Changing a small binder one step at a time against an anti-sigma factor antagonist

The target is an anti-sigma factor antagonist from Chlorobiales, and the sequence shown may be only one domain of it.

Target sequence: MHVKEHEESGIVVLKLKGDLLGGDDYQTFKDTLKKYISEGKKDFVIDLRKVTYINSSGIGMLVSGMTTVTNAEGTFKLANVEQNIHNVFTITNLISIFDVYETLEDALNAE

Starting binder, 71 residues: MSEEEFLEEFKEDLVEAMPEGKLEELREQVDENPEEFRFLREDFRESYGVSLDDFIDEALELAEEKKRRRQ

This is the structural model for those sequences.
């Protein structure tokens, strides 16, 4: 997994690329979130457009990231959840715990 | 981080993140729809080395423990 970081209008955008399989990617992702939170930046959009595959460990990584951000009183939004990834979220009913948007622009304009 | 430590952290994070009643709904859906969840059980075993069913049961127990501590 690779992460590209930038800010849009005070929101941290994390663009994930590749397979989300947990393991070392989990620690990298959590450290990135904690870095921004320590800087006082606690509103995030996670862009999944370039994510090709996600397993149960990858879902666990996203849940842990959301908990980390919400415990810091921030926001954690998902954008560009593709059809194949959306089906995993739907069958587990995890879509109900994430704030999900069809596009990055929709996620950035929410609230 | 070991697989056991990661799984424990995931369980705690999931219990914290799940809206009230949603973890119970998940337990019920998995029990009532064994064929729909067969792939997820296989994936969970491959990813974490433990049973999805045991994980959900442990998460439910943790959620109940947290409720009792608030009372």
């Amino acid at each position: 997994m690779h992460v590209k970081e930038h800010e849009e209008s005070g929101i941290v955008v994390l663009k994930l690329k590749g397979d989300l399989l947990g393991g070392d990617d989990y620690q990298t992702f959590k450290d990135t979130l904690k870095k921004y939170i320590s800087e006082g930046k606690k509103d995030f959009v996670i862009d999944l457009r370039k994510v090709t595959y996600i397993n149960s460990s990858g879902i666990g990584m996203l849940v842990s990231g959301m908990t980390t951000v919400t415990n810091a009183e921030g926001t954690f939004k998902l954008a560009n959840v593709e059809q194949n990834i959306h089906n995993v979220f739907t069958i587990t009913n995890l879509i109900s715990i994430f704030d999900v948007y069809e596009t990055l622009e929709d996620a950035l304009n929410a609230e | 981080m070991s697989e056991e430590e990661f799984l424990e952290e995931f369980k705690e994070d999931l219990v914290e993140a799940m809206p009230e009643g949603k973890l119970e709904e998940l337990r019920e859906q998995v029990d009532e729809n064994p064929e729909e969840f067969r792939f997820l059980r296989e994936d969970f075993r491959e990813s974490y080395g433990v049973s999805l069913d045991d994980f959900i049961d442990e998460a439910l127990e943790l959620a109940e423990e947290k409720k009792r501590r608030r009372q």

Every structure and every outcome described here is computed by a structure prediction model, and none has been checked by experiment.

The first mutant carries Phe6→Met plus Glu16→Gln, both in helix 1 of the binder. The pair is favored by the calculation, and it becomes the best design so far. In the starting design, the binder's Phe6 packs against the target's Tyr26 and Ser57; Met6 keeps Tyr26 and gives up Ser57. Glu16 has only a marginal contact with the target's Asn71, whereas Gln16 hydrogen-bonds to it. A neutral amide may suit the polar, uncharged Asn71 better than a carboxylate does, but the two replacements arrive together, so neither can be credited alone.

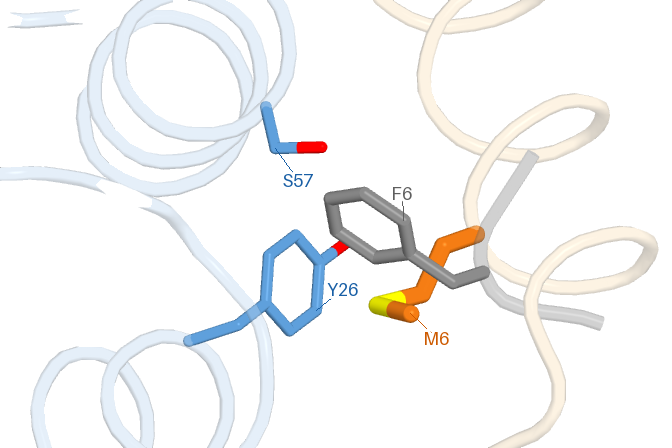
The binder's Phe6→Met, with the old side chain in gray, the new one in orange and the target's Tyr26 and Ser57 in blue. Throughout, dashed lines are the polar contacts of just the one model drawn; the discussion ignores those that don't recur across predictions.

Next come Asp13→Ala in helix 1 plus Tyr48→Phe in helix 3. This mutant is also favored by the calculation and is carried forward. The binder's Asp13 hydrogen-bonds to the target's Ser64 and Thr67 and packs against Thr67. Ala13 has no hydrogen bonds to offer, yet it packs against Val63, Ser64 and Thr67. Phe48 keeps the packing of Tyr48 on the target's Ser56 and Ser57 without the hydroxyl. One plausible reading is that a small nonpolar residue at position 13 sits more easily beside Val63, though the pair was tested only as a pair.

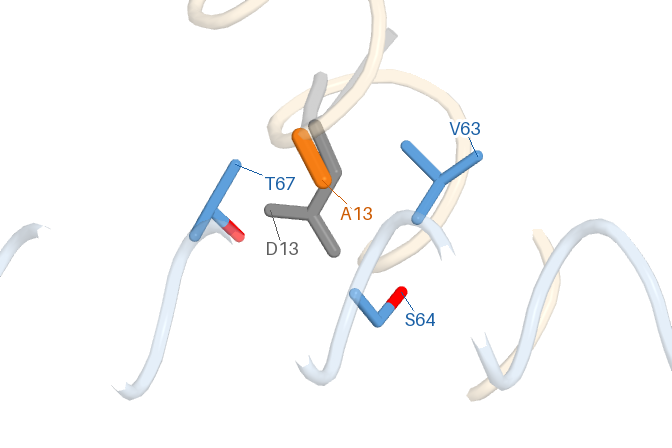
The binder's Asp13→Ala beside the target's Val63, Ser64 and Thr67.

In helix 2, Asp31→Glu is tried alone. The calculation neither favors nor disfavors it, so the best design so far stays as it was. Neither the old side chain nor the new one has a steady contact with the target, and the charge is the same, which fits the flat result. The binder's Met1 picks up packing on the target's Gln27 in this model, without any visible benefit to the ranking.

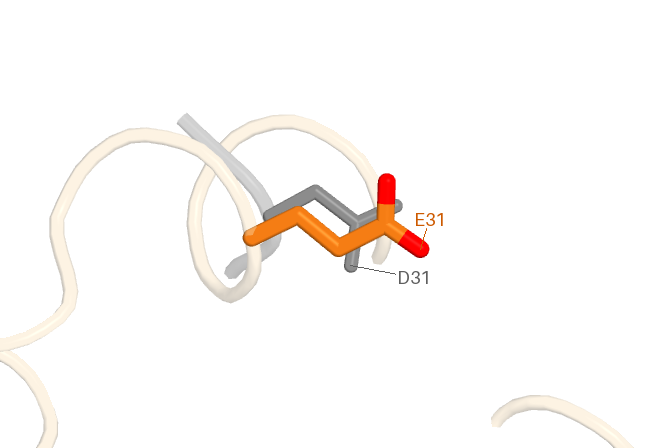
The binder's Asp31→Glu, with no target residue close enough to be drawn.

Glu9→Ala, in helix 1, is strongly disfavored by the calculation and is dropped. In the best design so far, the binder's Glu9 hydrogen-bonds to the target's Tyr26 and forms a salt bridge with the target's Lys30. Alanine has neither the charge nor the polar group for these contacts. The model no longer places this mutant on the target with confidence, so its new contacts cannot be read; losing the partner of Lys30 is a likely cause.

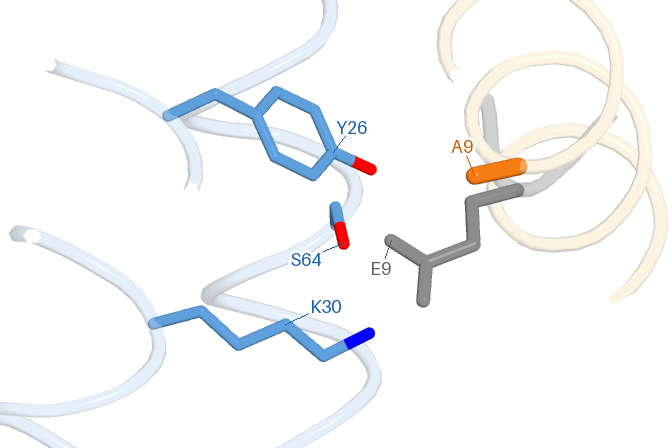
The binder's Glu9→Ala, near the target's Tyr26, Lys30 and Ser64.

The same position changes again in a double mutant, Glu9→Arg plus Phe10→Lys, both in helix 1. It is strongly disfavored by the calculation, and the best design so far is kept. Arg9 would put a positive charge where Glu9 pairs with the target's positive Lys30, and Lys10 would replace an aromatic ring that packs against the target's Gly60 and Val63. Either change could plausibly hurt, and the test does not separate them. Again the model gives no reliable placement from which to read contacts.

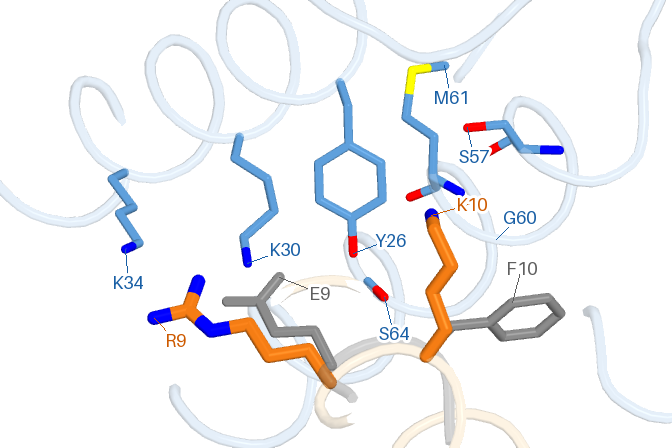
The binder's Glu9→Arg and Phe10→Lys, laid onto the earlier design's pose, with the target's Tyr26, Lys30, Ser57 and Gly60 among the residues drawn.

Leu60→Ile lies in helix 4 of the binder. The calculation is indifferent to it, and the replacement is not carried forward. Leucine and isoleucine are equally nonpolar and the same size, and neither has a steady contact with the target here, so little change is to be expected.

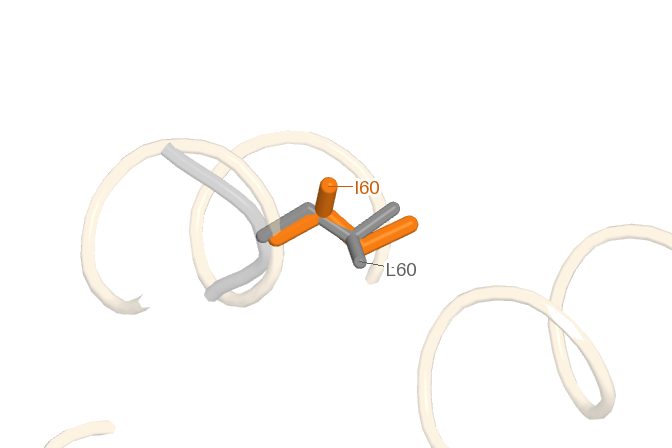
The binder's Leu60→Ile, with no target residue close enough to be drawn.

Leu14→Lys in helix 1 plus Ser47→Gln in helix 3 make the next mutant. Strongly disfavored by the calculation, it is set aside. The binder's Leu14 has light contact with three nonpolar target residues, Val63, Leu94 and Ile97, while Ser47 sits lightly against Asn55, Ser56 and Ser57. A charged lysine is a poor match for the nonpolar group around position 14, which may explain part of the loss, but the share due to Gln47 is unknown. No dependable pose remains to show what either new side chain does.

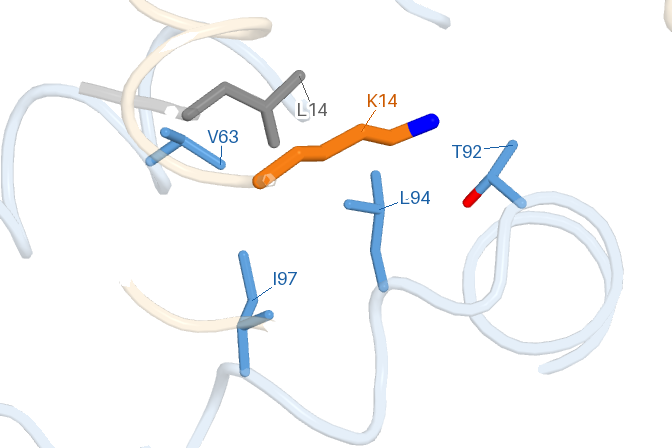
The binder's Leu14→Lys, with the target's Val63, Thr92, Leu94 and Ile97.

Position 14 is tested again with Leu14→Trp, joined by Lys22→Leu in helix 2. This mutant too is strongly disfavored by the calculation, and the best design so far does not change. Trp14 still touches the target's Val63 and Ile97 lightly but loses Leu94, while Leu22 gains packing on the target's Asn93. Tryptophan is much larger than leucine and may not fit the space, yet the contacts alone do not account for so large a drop, and the two replacements cannot be told apart.

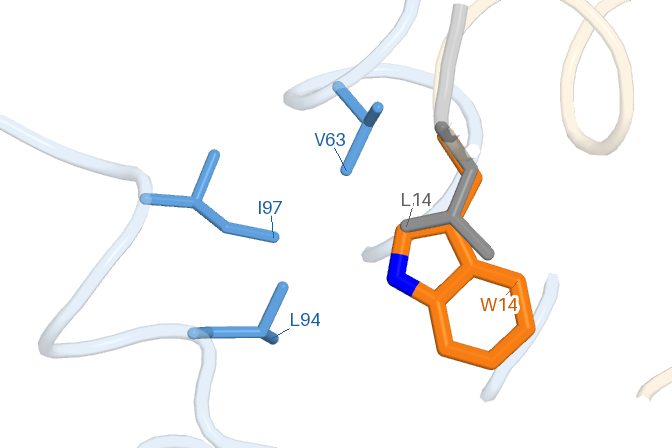
The binder's Leu14→Trp, with the target's Val63, Leu94 and Ile97.

Gln16→Arg in helix 1 plus Asp43→Phe in helix 3 is another double mutant. The calculation strongly disfavors it, so both residues revert. The binder's Gln16 packs on the target's Thr67 and hydrogen-bonds to Asn71. Asp43 packs on the target's Asn55 and hydrogen-bonds to both the backbone and the side chain of Ser56. Phenylalanine's side chain cannot form hydrogen bonds of that kind, a probable part of the problem, although Arg16 may contribute as well. The model is not confident of where this mutant sits.

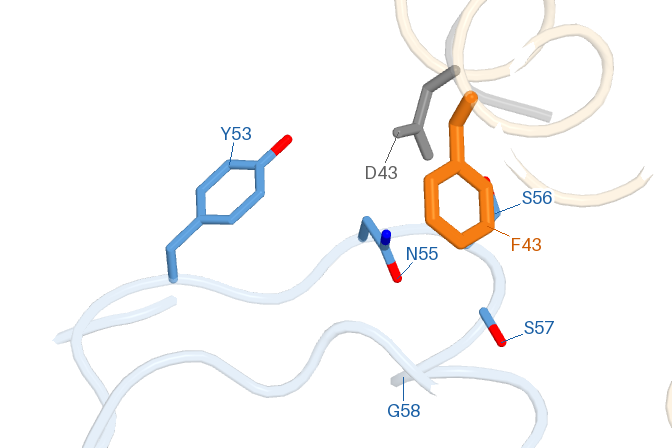
The binder's Asp43→Phe, laid onto the earlier design's pose, with the target's Asn55 and Ser56 among the residues drawn.

In helix 3, Phe37→Trp is combined with Phe44→Ser. The pair is strongly disfavored by the calculation and goes no further. Trp37 keeps the packing of Phe37 on the target's Ile91 and adds Thr92, and the binder's Phe39 gains packing on the target's Tyr53. Ser44, by contrast, has only a faint contact with the target's Ser56, where Phe44 packs firmly. The loss of that aromatic surface is the more visible damage, but the test does not isolate it from the larger ring at position 37.

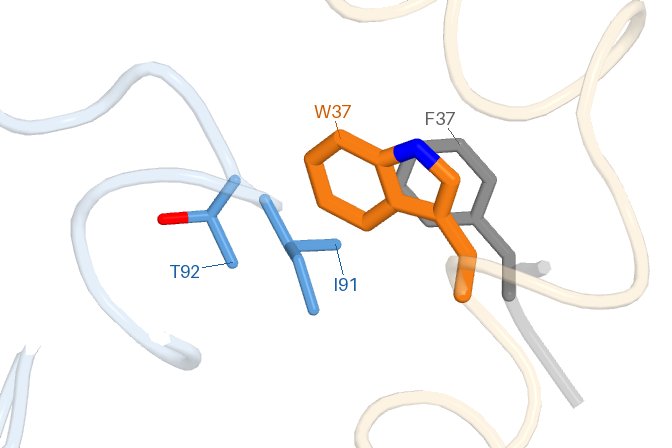
The binder's Phe37→Trp, with the target's Ile91 and Thr92.

Phe10→Leu, in helix 1, is a single replacement. It is strongly disfavored by the calculation, and Phe10 stays. The binder's Phe10 packs against the target's Gly60 and Val63; Leu10 reaches only Val63. Nearby, Met6 loses its packing on the target's Gly23, and Ala13 and Gln16 lose theirs on Thr67, while Glu9 gains a hydrogen bond to Ser64. Leucine is nonpolar too, so the smaller side chain without a ring seems to be what falls short.

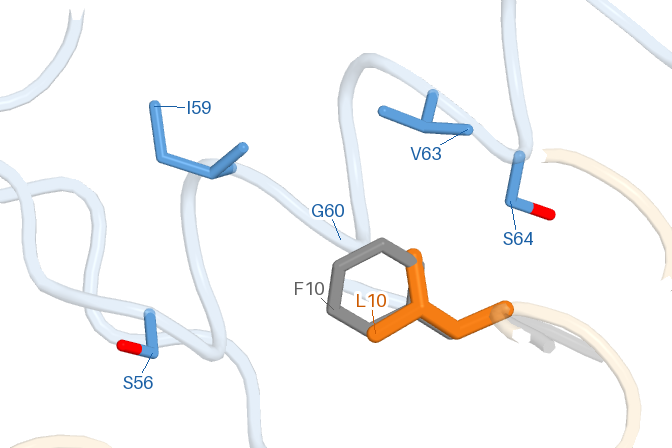
The binder's Phe10→Leu, with the target's Gly60, Val63 and Ser64 among the residues drawn.

Leu26→Met sits in helix 2. The calculation sees no real difference, and leucine is retained. Leu26 brushes the target's Thr92; Met26 does the same and also brushes Leu94. Both side chains are nonpolar and similar in size, in keeping with the even result.

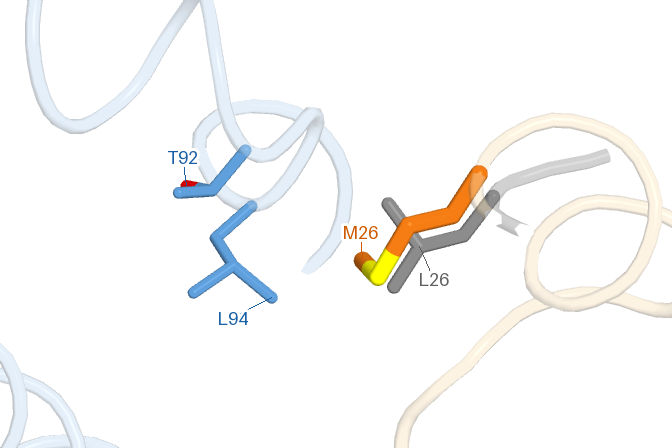
The binder's Leu26→Met, with the target's Thr92 and Leu94.

Met18→Lys changes a loop residue of the binder. It is disfavored by the calculation, though less severely than many of the mutants above, and is not kept. Met18 lightly touches the target's Leu94 and Ile97, while Lys18 has no steady contact, as might be expected of a charged side chain offered to nonpolar neighbors. The whole binder also shifts: Phe10 gains packing on the target's Ile59 and Leu14 on Ile97, but Met6 loses Gly23, and Ala13 and Gln16 lose Thr67.

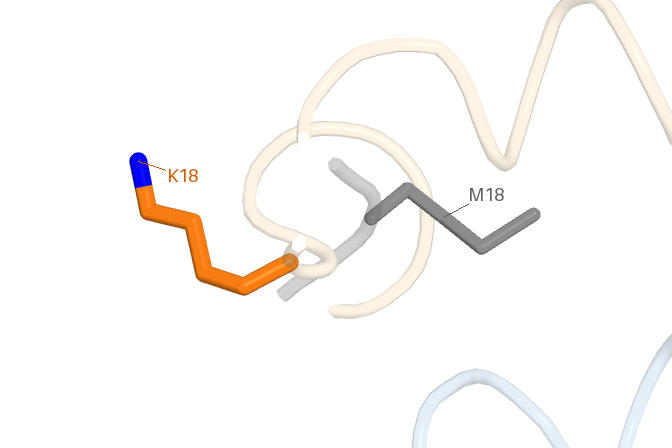
The binder's Met18→Lys, with the old binder laid onto the new pose and no target residue close enough to be drawn.

Glu9→Val returns to helix 1. Strongly disfavored by the calculation, it leaves the best design so far in place. Valine, like alanine, cannot supply the negative charge that Glu9 offers the target's Lys30, nor the side-chain hydrogen bond to Tyr26. The model once more fails to settle on a trustworthy pose.

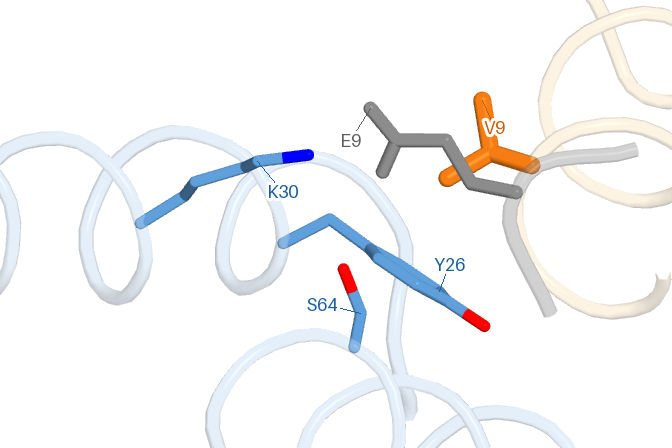
The binder's Glu9→Val, near the target's Tyr26, Lys30 and Ser64.

Glu9→Asp is the next replacement at this position. It is strongly favored by the calculation and becomes the best design so far. Asp9 keeps the hydrogen bond to the target's Tyr26 and the salt bridge with Lys30, then adds a hydrogen bond to Ser64 and packing on Tyr26. The binder's Met1 also packs on the target's Gln27, and the backbone of Phe10 hydrogen-bonds to Tyr26. Aspartate has the same charge as glutamate on a shorter side chain, and that length appears to suit this spot better.

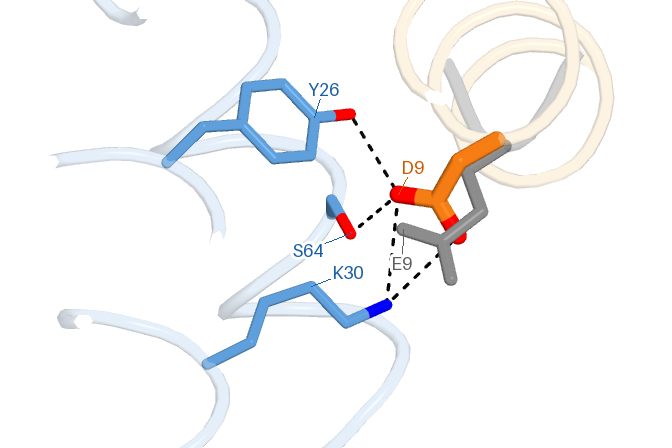
The binder's Glu9→Asp, with the target's Tyr26, Lys30 and Ser64.

Met1→Phe in the loop at the start of the binder is paired with Gln16→Phe in helix 1. This mutant is strongly disfavored by the calculation, and neither replacement is carried on. Met1 packs on the target's Tyr26 and Gln27, and Gln16 packs on Thr67 and hydrogen-bonds to Asn71; both phenylalanines end up without steady target contact. The binder's Glu5 now hydrogen-bonds to Tyr26 and forms a salt bridge with Lys30, while Asp9 loses its hydrogen bond to Tyr26. Phenylalanine cannot replace the amide's hydrogen bond to Asn71, one likely factor, but the effects of the two changes remain tangled.

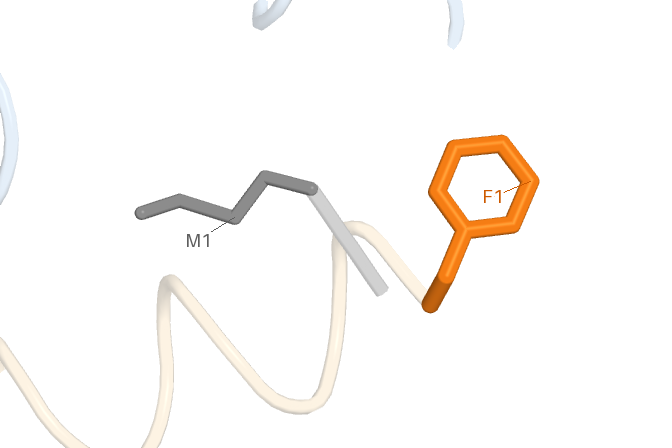
The binder's Met1→Phe, with the old binder laid onto the new pose and no target residue close enough to be drawn.

Gln29→Asn, in helix 2, is tested alone. It is favored by the calculation and is carried forward. Gln29 has no steady contact with the target, and Asn29 only grazes Ile91. Elsewhere, the binder's Ala17 gains packing on the target's Ile97, Met18 packs on Asn93, and the backbone of Lys22 hydrogen-bonds to Asn93, while Gln16 loses its packing on Thr67. The contact at position 29 is too slight to explain the gain, and why the other contacts change is not clear.

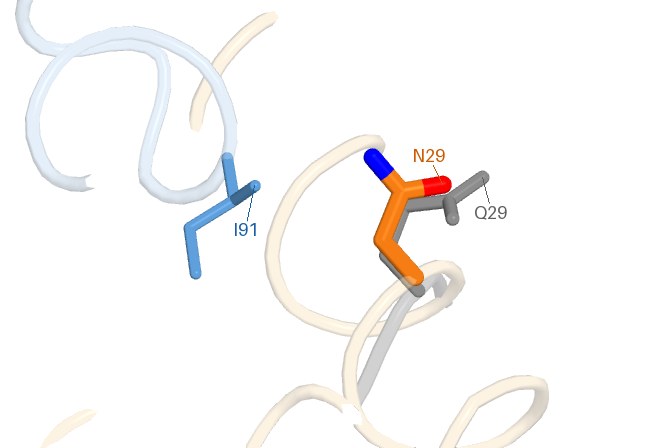
The binder's Gln29→Asn, with the target's Ile91.

That mutant is the overall best. It differs from the starting design by Phe6→Met, Glu9→Asp, Asp13→Ala, Glu16→Gln, Gln29→Asn and Tyr48→Phe, and the calculation strongly favors it over the start.

Final binder: MSEEEMLEDFKEALVQAMPEGKLEELRENVDENPEEFRFLREDFRESFGVSLDDFIDEALELAEEKKRRRQ

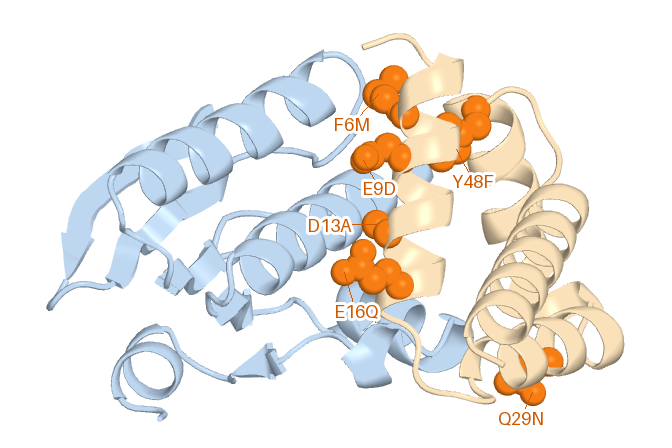
The whole final complex, with the target in pale blue, the binder in pale orange and the side chains that differ from the start as orange spheres.

What do the predictions favor in a binder for this target? Above all, a short, negatively charged side chain at position 9, facing the target's Tyr26, Lys30 and Ser64. Aspartate is preferred to glutamate, alanine and valine fail when tested alone, and arginine fails alongside a second change. Next to it, position 10 calls for phenylalanine against Gly60 and Val63; leucine alone is not enough, and lysine does poorly in a pair.

Around the target's Val63, Leu94 and Ile97, nonpolar side chains of moderate size look safest. Lysine at position 18 is disfavored on its own. At position 14, lysine and tryptophan both appear in poor mutants, though each has a companion change. Position 26 accepts leucine or methionine equally.

Other lessons are more tentative because they rest on pairs. Glutamine at position 16 can hydrogen-bond to the target's Asn71, and the mutants that put arginine or phenylalanine there do badly. Alanine at 13, methionine at 6 and phenylalanine at 48 all belong to favored pairs. In helix 3, it seems wise to keep Asp43 for its hydrogen bonds to Ser56, and Phe44 for its packing there. Positions 31 and 60, away from the target, tolerate the similar residues tried, but position 29 shows that a residue with almost no contact can still shift the prediction.